User: Which surface does this antibody Fv cover on its target, an HPF/RaiA family ribosome-associated protein from Polaromonas sp.?

Target sequence: MQVIFESRQPWLEELREFALRRVRQTTRPLGWLAPRARVRLSHVQGAHNGIDKRCEVELTAEGAGTVVITSIARDWGSALQSALARAVRALLLKLQPPHPPRRTIACQR

Starting Fv: VH: QVQLKESGPGLVAPSQSLSITCTVSGFSLTDYGVHWVRQPPGKGLEWLGVIRASGRTVYNSALMSRLSINRDNSKSQVFLKLNSLQTDDTAIYYCARLDVGISPMFHYWGQGTLVTVSA VL: DIQMTQSPASLSASVGETVTITCRASENIEYYLAWYQHKQGKSPQLLVYNAPYRAEGVPSRFSGSGSGTQFSLKINSLQPEDFGSYYCQHYTDYSSTFGGGTKLEIK

Predicted starting complex, target first:
């Protein structure tokens, strides 16, 4: 799986290693799609408690296209996990075949 | 939960080698790196180096000719070795870990072990 | 090499006072700086990082500020348990540098 990390500030190698591990763990169920991930980390002005962490995940897979999810949290772990989980869910929903119609024709009765 | 504990020799003669073990619990060494920091008596904190989750090491450039950091992942242990000891290597030695997902700074510390280098 | 110059080296204050400790970096480190409290016989404790973020469990009377090359730790309404040493620190992929420390003595 290809993972690209981008940041508006210098990356620490330990933060990169942490982020890569989280991406691989969360996207493991999508391994058969050979997805690509782009993770962008930045800071935003938070409440009076300080600077929040912004994480944008772009997840691309053949047959589903691209989803882009942004999450903001007080810490990298929460922001990253939220964005990844939401991106995986969004990508899977784009791949779901249409559900067979339930037997709702009785409602025309 | 996350714990680190140093164990060392206490007293060591000059020109010999120092070996300190950091035993960790609550996390895997393949998930997080372990850093070493020391404090000589009456002086400030000095970072010594790190062994990262990948197994790569980075050392303080002032000490890198005498310093090595190794680990045994199956025993949850990290080893600090400092060769050619001098009396100014007397210090409290700490191992520490980042909480990189929450705070990419030294959030977790061992309690420290005093090593005295004395003839 | 990035040098961290911390001042003052020592400081005496009374309970209830407000004190400020400063740290100057030799080059622009943006906001990548942490503050630690270190009491004798204990391990260092992270207080504040990356400008104003407090570590979990740190009282709100501790506040950090600054960016670039100038940083401050402010302690409002000093308590008896606040005496000890304080260190600023900058961490990179290749090194970590601590300031020289500030010893805070409570009168």
């Amino acid at each position: 799986m290809q993972v690209i990390f981008e940041s508006r500030q210098p990356w620490l190698e330990e933060l990169r290693e942490f982020a890569l591990r989280r991406v691989r763990q969360t996207t493991r169920p999508l391994g058969w799609l050979a997805p690509r991930a782009r993770v962008r980390l930045s800071h935003v002005q938070g409440a009076h408690n300080g600077i929040d962490k912004r994480c944008e995940v772009e997840l691309t897979a053949e047959g589903a296209g691209t989803v882009v999810i942004t999450s903001i949290a007080r810490d990298w772990g929460s922001a990253l996990q939220s964005a990844l989980a939401r991106a995986v869910r969004a990508l899977l929903l784009k791949l779901q075949p249409p559900h067979p119609p339930r037997r709702t024709i009785a409602c025309q009765r | 939960q996350v714990q680190l504990k140093e164990s060392g020799p206490g007293l060591v003669a000059p020109s010999q080698s120092l070996s300190i073990t950091c035993t960790v619990s609550g996390f895997s060494l393949t998930d997080y790196g372990v850093h070493w920091v020391r404090q000589p008596p009456g002086k400030g904190l000095e970072w010594l180096g790190v062994i990262r989750a990948s197994g790569r090491t980075v050392y303080n450039s002032a000490l890198m000719s005498r310093l090595s950091i190794n680990r045994d992942n199956s025993k949850s242990q990290v080893f600090l070795k400092l060769n050619s000891l001098q009396t100014d290597d007397t210090a409290i030695y700490y191992c520490a870990r980042l909480d990189v997902g929450i705070s990419p700074m030294f959030h977790y510390w061992g309690q420290g072990t005093l090593v005295t280098v004395s003839a | 090499d990035i040098q961290m110059t911390q001042s003052p080296a020592s400081l005496s204050a009374s309970v209830g006072e407000t004190v400020t400790i400063t740290c100057r970096a030799s080059e622009n480190i943006e906001y990548y700086l942490a503050w630690y409290q270190h009491k004798q016989g204990k391990s260092p404790q992270l207080l504040v990082y990356n400008a104003p973020y407090r570590a979990e469990g740190v009282p709100s009377r501790f506040s950090g500020s600054g960016s670039g090359t100038q940083f401050s730790l402010k302690i409002n309404s000093l308590q008896p348990e606040d005496f000890g040493s304080y260190y600023c620190q900058h961490y990179t992929d290749y090194s970590s540098t601590f300031g020289g420390g500030t010893k805070l003595e409570i009168k």

Model: It covers the target's P10 loop and the helix running from L12 to R21, together with neighboring H43, I51 and the D75 to G77 stretch. Numbering is sequential along each chain, rather than an antibody scheme. All structures and changes in binding here are predictions, not measurements. Each round is compared with the template, the best design so far.

User: What happens with heavy-chain P104A and light-chain Y32R?

Model: They are predicted to impair binding severely. Light-chain Y32 lies against target P10 in the template, while heavy-chain P104 grazes target L12. The variant has no reliable pose, so losing the aromatic ring or loosening CDR-H3 are only possible explanations.

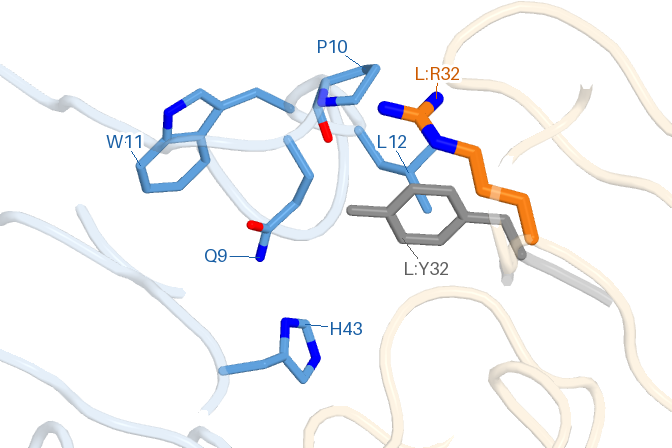
Light-chain Y32R, overlaid on the template's pose near target P10, W11 and H43, with the old side chain gray, the new one orange and target residues blue. Dashes in these pictures mark polar contacts in a single prediction; a bond that most other predictions lack is treated as absent in the text.

User: And light-chain A51D with Y94D?

Model: Predicted affinity rises, and this becomes the template. Neither position has a steady contact beforehand, and afterward D51 only brushes target N49. Light-chain Y32 and Y53 gain contact with target H43 and R74 respectively, so the benefit may be indirect.

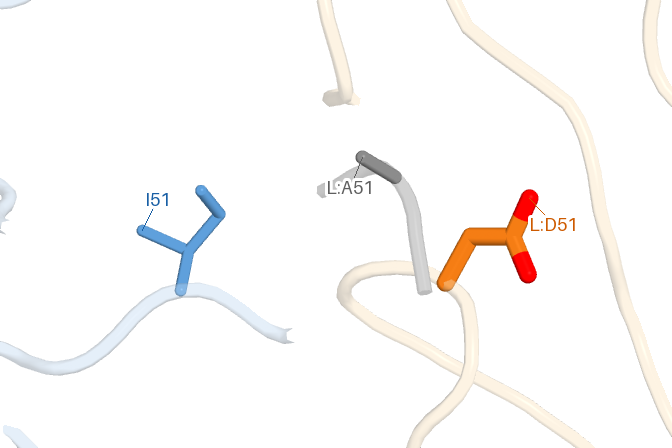
Light-chain A51D beside target I51.

User: What about heavy-chain V100I and G101D, in CDR-H3?

Model: The modelled interface deteriorates. I100 keeps valine's contacts with target L15 and F18 but loses E14. D101 still hydrogen-bonds to the backbone of target W76 and G77, as glycine does, but brings negative charge near target D75. Repulsion or crowding could be responsible.

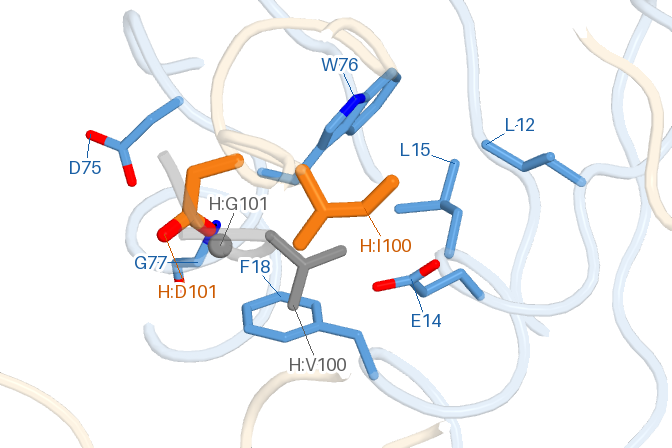
Heavy-chain V100I and G101D among target E14, L15, F18 and D75 to G77.

User: How do heavy-chain Y32E and light-chain E30V and Y32T fare?

Model: Predicted affinity is about level, so the template stays. Heavy-chain E32 turns a glancing contact with target R21 into a salt bridge, and light-chain V30 settles more closely against target Q9 and P10. Light-chain T32, however, gives up tyrosine's hydrogen bond and packing with target H43. Gains and losses may cancel.

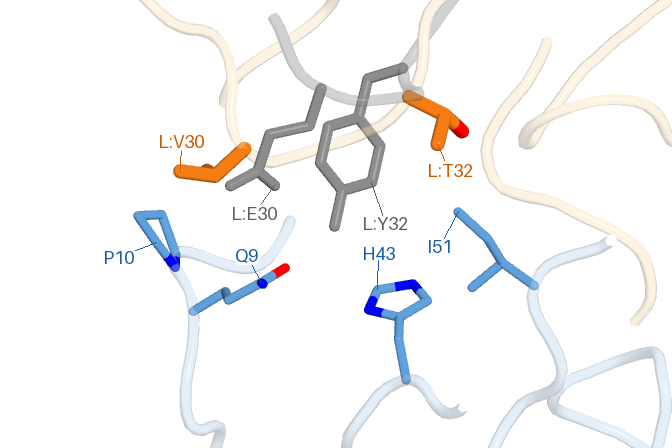
Light-chain E30V and Y32T near target Q9, P10, H43 and I51.

User: Suppose we combine heavy-chain Y32V and S54D with light-chain D93E?

Model: That is computed to be highly unfavorable, with no dependable pose. In the template, heavy-chain Y32 skims target F18 and R21, heavy-chain S54 hydrogen-bonds to target E17, and light-chain D93 to the backbone of target L12 and E13. An acid facing E17 or a longer reach at 93 could each be disruptive.

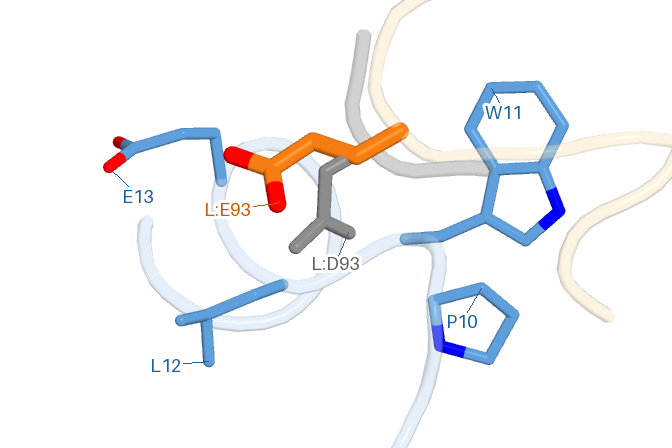
Light-chain D93E beside target P10 to E13.

User: What does heavy-chain D31A do alone?

Model: Predicted binding hardly changes, and the template stands. Alanine loses the salt bridge to target R21 but preserves the packing and backbone hydrogen bond there. The charge pair seems dispensable, as exposed ones often are.

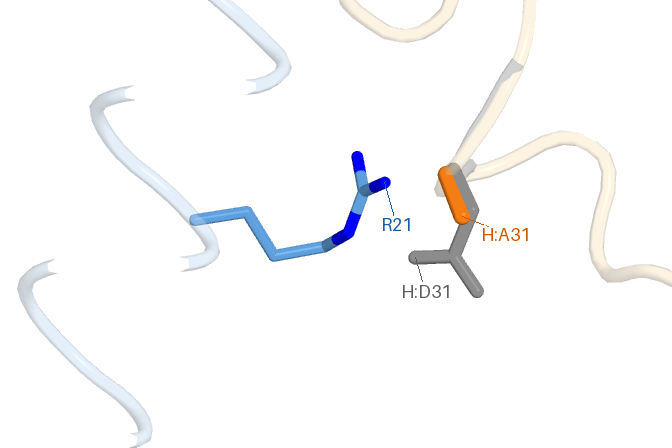
Heavy-chain D31A next to target R21.

User: And light-chain D93M alone?

Model: It is expected to be a far weaker binder, and no convincing pose emerges. This CDR-L3 aspartate rests against target W11 and L12 and hydrogen-bonds to the backbone of L12 and E13. It probably caps the helix, accepting bonds from the exposed amides of its first turn, which methionine cannot replicate.

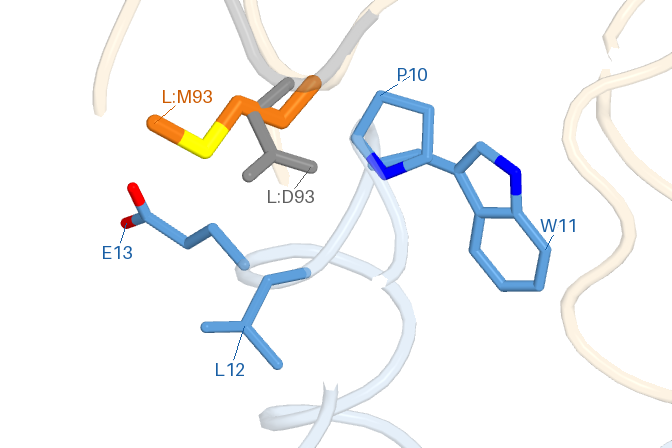
Light-chain D93M alongside target P10 to E13.

User: What about light-chain Y53R, in CDR-L2?

Model: It is predicted to improve binding and joins the template. Tyrosine touches target G50 and R74 and hydrogen-bonds to I51 and D52. Arginine instead lies along target R74 and bonds to its backbone. That fit apparently outweighs having like charges close together.

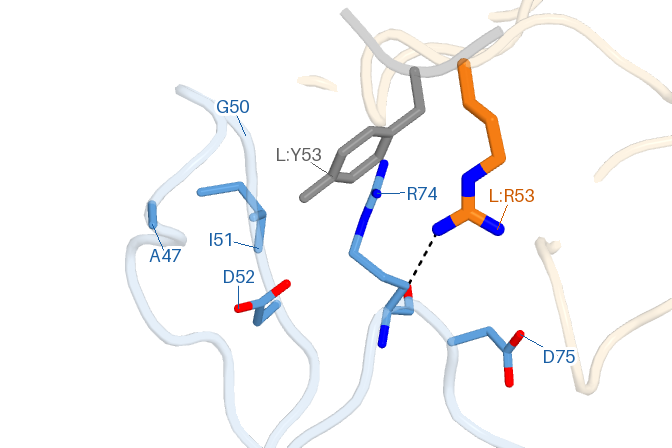
Light-chain Y53R near target G50 to D52, R74 and D75.

User: Next, heavy-chain D31S and S103D with light-chain Y91L?

Model: The modelled interface improves, and all three mutations carry forward. Heavy-chain S31 holds target R21 without the salt bridge. Heavy-chain D103, where serine has no steady contact, pairs with target K53 and hydrogen-bonds to W76. Light-chain L91 trades tyrosine's contacts with target L12 and E14 for packing against W11, while heavy-chain R52 gains a salt bridge to E14. D103 is a plausible contributor, but its effect is not isolated.

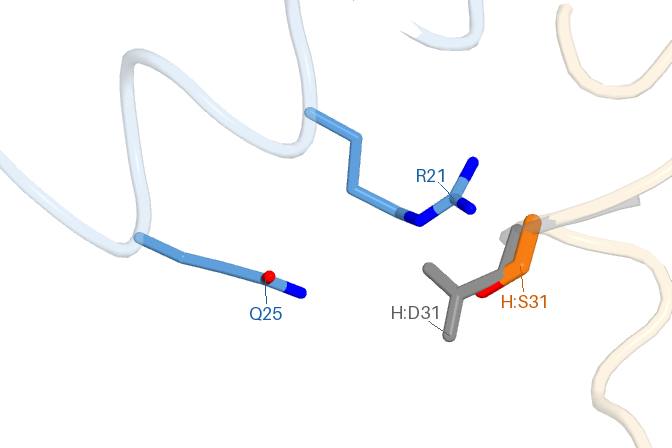
Heavy-chain D31S beside target R21 and Q25.

User: What if light-chain D51A restores the original alanine?

Model: The computed effect is roughly neutral, so D51 stays. Aspartate now rests against target I51, which alanine only grazes, and light-chain Y31 loses its packing with target H43. D51 seems to matter little in this template, leaving its earlier gain alongside light-chain Y94D unexplained.

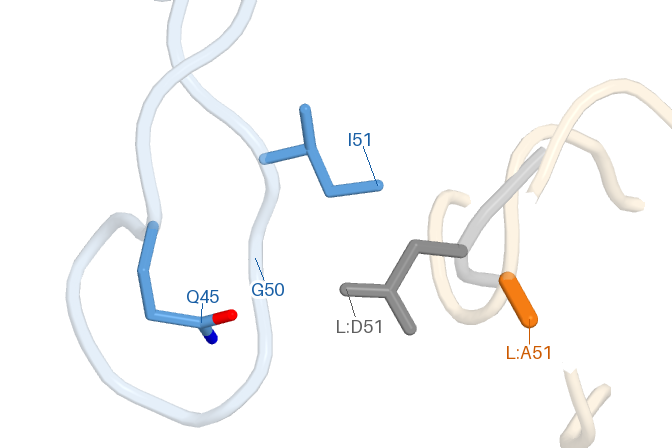
Light-chain D51A near target Q45, G50 and I51.

User: How about heavy-chain Y32H with light-chain D93V?

Model: Predicted affinity falls. Heavy-chain H32 loses the hydrogen bond that tyrosine now makes with target R21. Light-chain V93 touches target P10 and W11 but abandons the backbone bonds to L12 and E13. That fits the helix-capping idea, although either mutation may contribute.

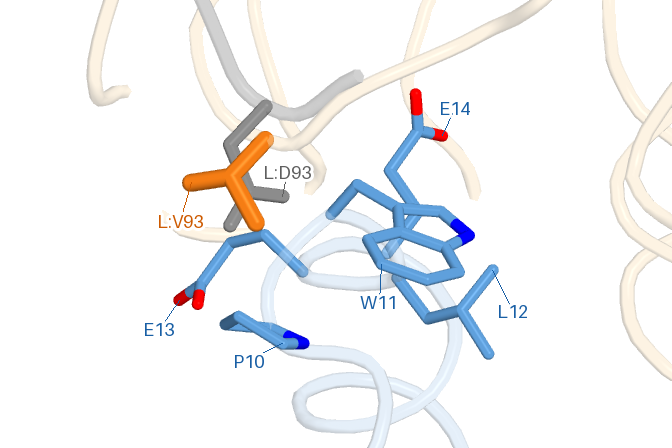
Light-chain D93V along target P10 to E14.

User: And heavy-chain R52K with P104L?

Model: The pair is computed to be unfavorable. In CDR-H2, R52 spans target E13 and E17 and forms a salt bridge with E14, whereas lysine engages only E13. Heavy-chain A53 and S54 also lose their bonds to target E17. L104 contacts target L12 and L15 in place of proline's W11. Arginine's broad head may suit this acidic cluster better.

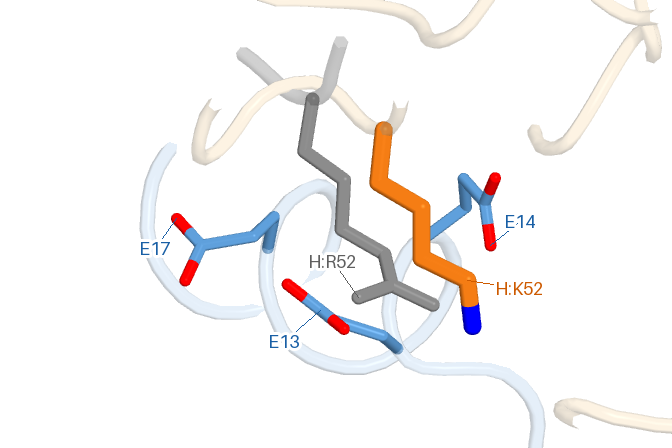
Heavy-chain R52K facing target E13, E14 and E17.

User: What comes of heavy-chain V50L and light-chain R53Y?

Model: This is expected to be a weaker binder. Heavy-chain position 50 only skims target E14 with either residue. Light-chain R53 in this template both bonds to target R74 and forms a salt bridge with D75; tyrosine gives these up for target G50 and D52.

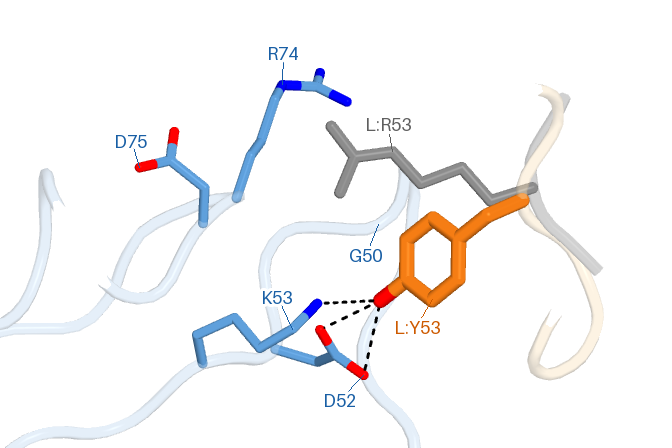
Light-chain R53Y among target G50, D52, K53, R74 and D75.

User: And light-chain R53Y by itself?

Model: It too is predicted to impair binding, so V50L is not needed to explain a decline. Tyrosine bonds to the backbone of target I51 and D52, again leaving R74 and D75. In both rounds, heavy-chain R52 loses its salt bridge to target E14 and heavy-chain I102 its contact with D75, suggesting wider effects.

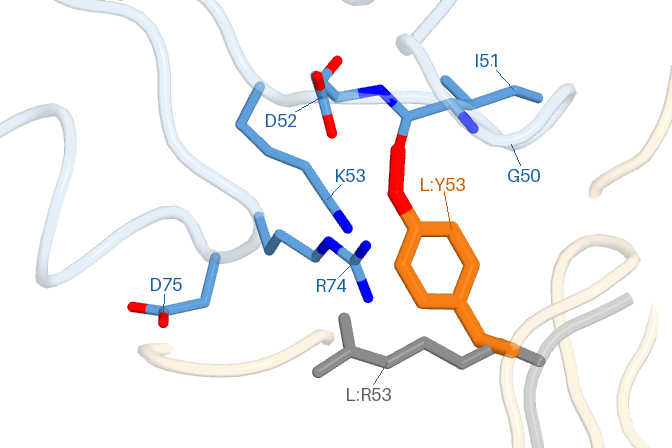
Light-chain R53Y with target G50 to K53, R74 and D75.

User: What about heavy-chain G101N with light-chain L91Y and T92L?

Model: The modelled interface deteriorates sharply. Heavy-chain N101 adds contacts with target F18 and D75, but light-chain R53 loses its salt bridge to D75 and heavy-chain D103 its bond to target W76. Light-chain Y91 has less contact with target W11 than leucine, while L92 keeps threonine's P10 contact and adds a backbone bond to W11. As with aspartate, a side chain at 101 may disturb its neighbors, though neither is tested alone.

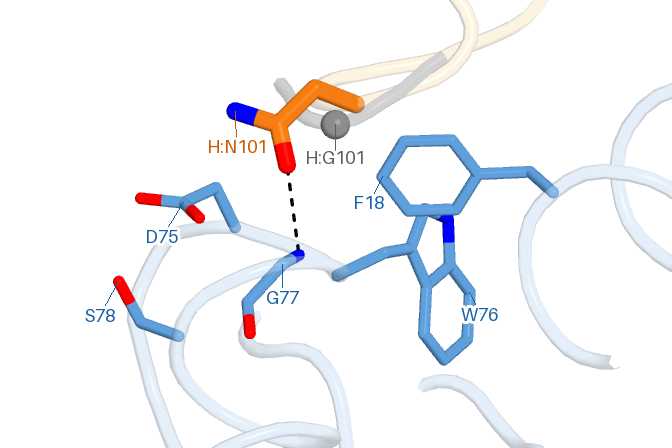
Heavy-chain G101N near target F18 and D75 to S78.

User: How do heavy-chain S31E and L98N compare?

Model: Predicted affinity drops. E31 still touches target R21 but loses serine's backbone hydrogen bond and gains no salt bridge. N98 replaces leucine's packing against target E14 with a hydrogen bond, which may not repay the cost of burying a polar group.

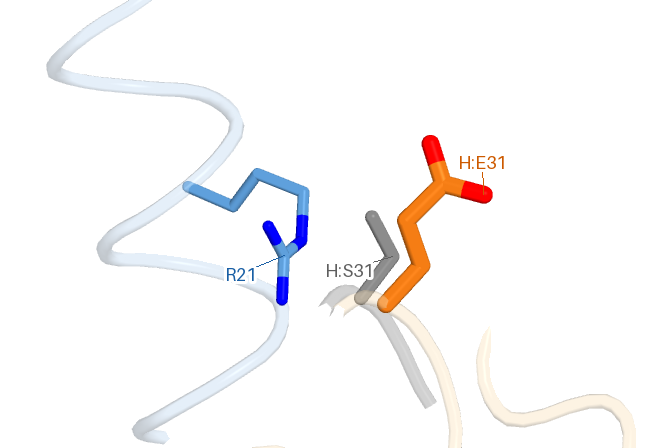
Heavy-chain S31E beside target R21.

User: And heavy-chain Y32F with light-chain H90L and L91D?

Model: Together they are computed to be unfavorable. Without the hydroxyl, heavy-chain F32 loses the bond to target R21 and leans on F18. Light-chain L90 drops histidine's contact with target P10. Light-chain D91 forfeits leucine's packing with target W11 and sits near E14, where repulsion is likely.

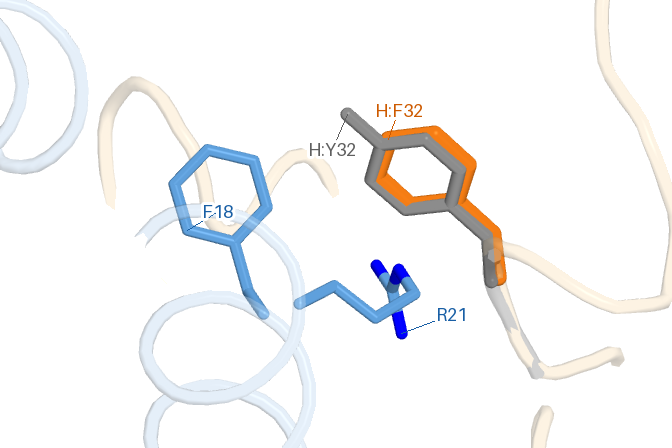
Heavy-chain Y32F near target F18 and R21.

User: What about light-chain Y31Q and Y32W, in CDR-L1?

Model: Predicted binding is essentially unchanged, and the template remains. Q31 loses tyrosine's hold on target H43 and only brushes I51. W32 still covers target Q9, P10 and H43, though without the Q9 hydrogen bond or W11 contact. This edge seems fairly tolerant.

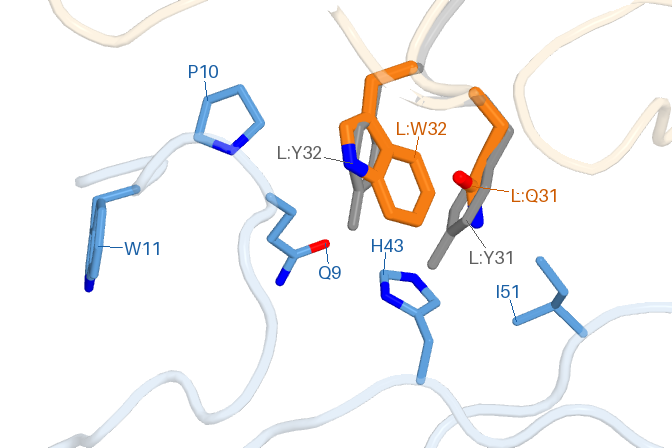
Light-chain Y31Q and Y32W around target Q9 to W11, H43 and I51.

User: Which design is best overall?

Model: The one with heavy-chain D31S and S103D and light-chain A51D, Y53R, Y91L and Y94D. It is expected to be a much stronger binder than the starting Fv, and its interface is modelled with confidence.

Final Fv: VH: QVQLKESGPGLVAPSQSLSITCTVSGFSLTSYGVHWVRQPPGKGLEWLGVIRASGRTVYNSALMSRLSINRDNSKSQVFLKLNSLQTDDTAIYYCARLDVGIDPMFHYWGQGTLVTVSA VL: DIQMTQSPASLSASVGETVTITCRASENIEYYLAWYQHKQGKSPQLLVYNDPRRAEGVPSRFSGSGSGTQFSLKINSLQPEDFGSYYCQHLTDDSSTFGGGTKLEIK

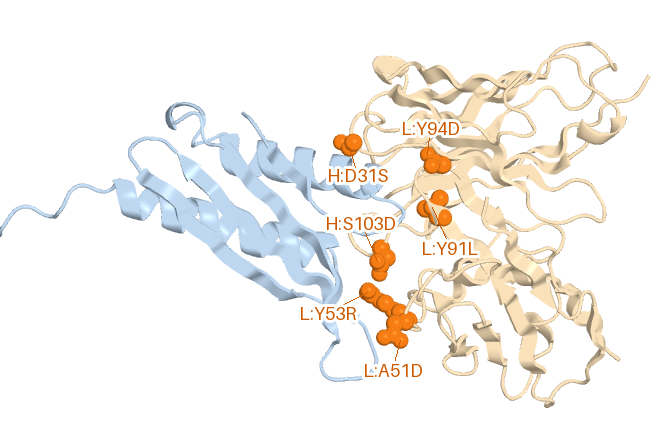
The final complex, with the target pale blue, the binder pale orange and side chains that differ from the start as orange spheres.

User: So what does this target want from a binder?

Model: The predictions most clearly favor two light-chain residues: aspartate at 93, bonding to the backbone where the target's helix begins, and arginine at 53, reaching target R74 and D75.

With less certainty, since these positions change only in combinations, they favor heavy-chain R52 and S54 against the target's acidic E13, E14 and E17, and nonpolar heavy-chain L98 and V100 along that helix. Heavy-chain G101 suits the close backbone approach to target W76 and G77, and heavy-chain D103 complements target K53. Light-chain L91 and heavy-chain P104 provide nonpolar cover for target W11. Heavy-chain 31 needs no charge, and light-chain 51 accepts alanine or aspartate.

The predictions argue against replacing light-chain D93 or R53, adding a side chain at heavy-chain 101, or placing new acids beside target E14, E17 or D75.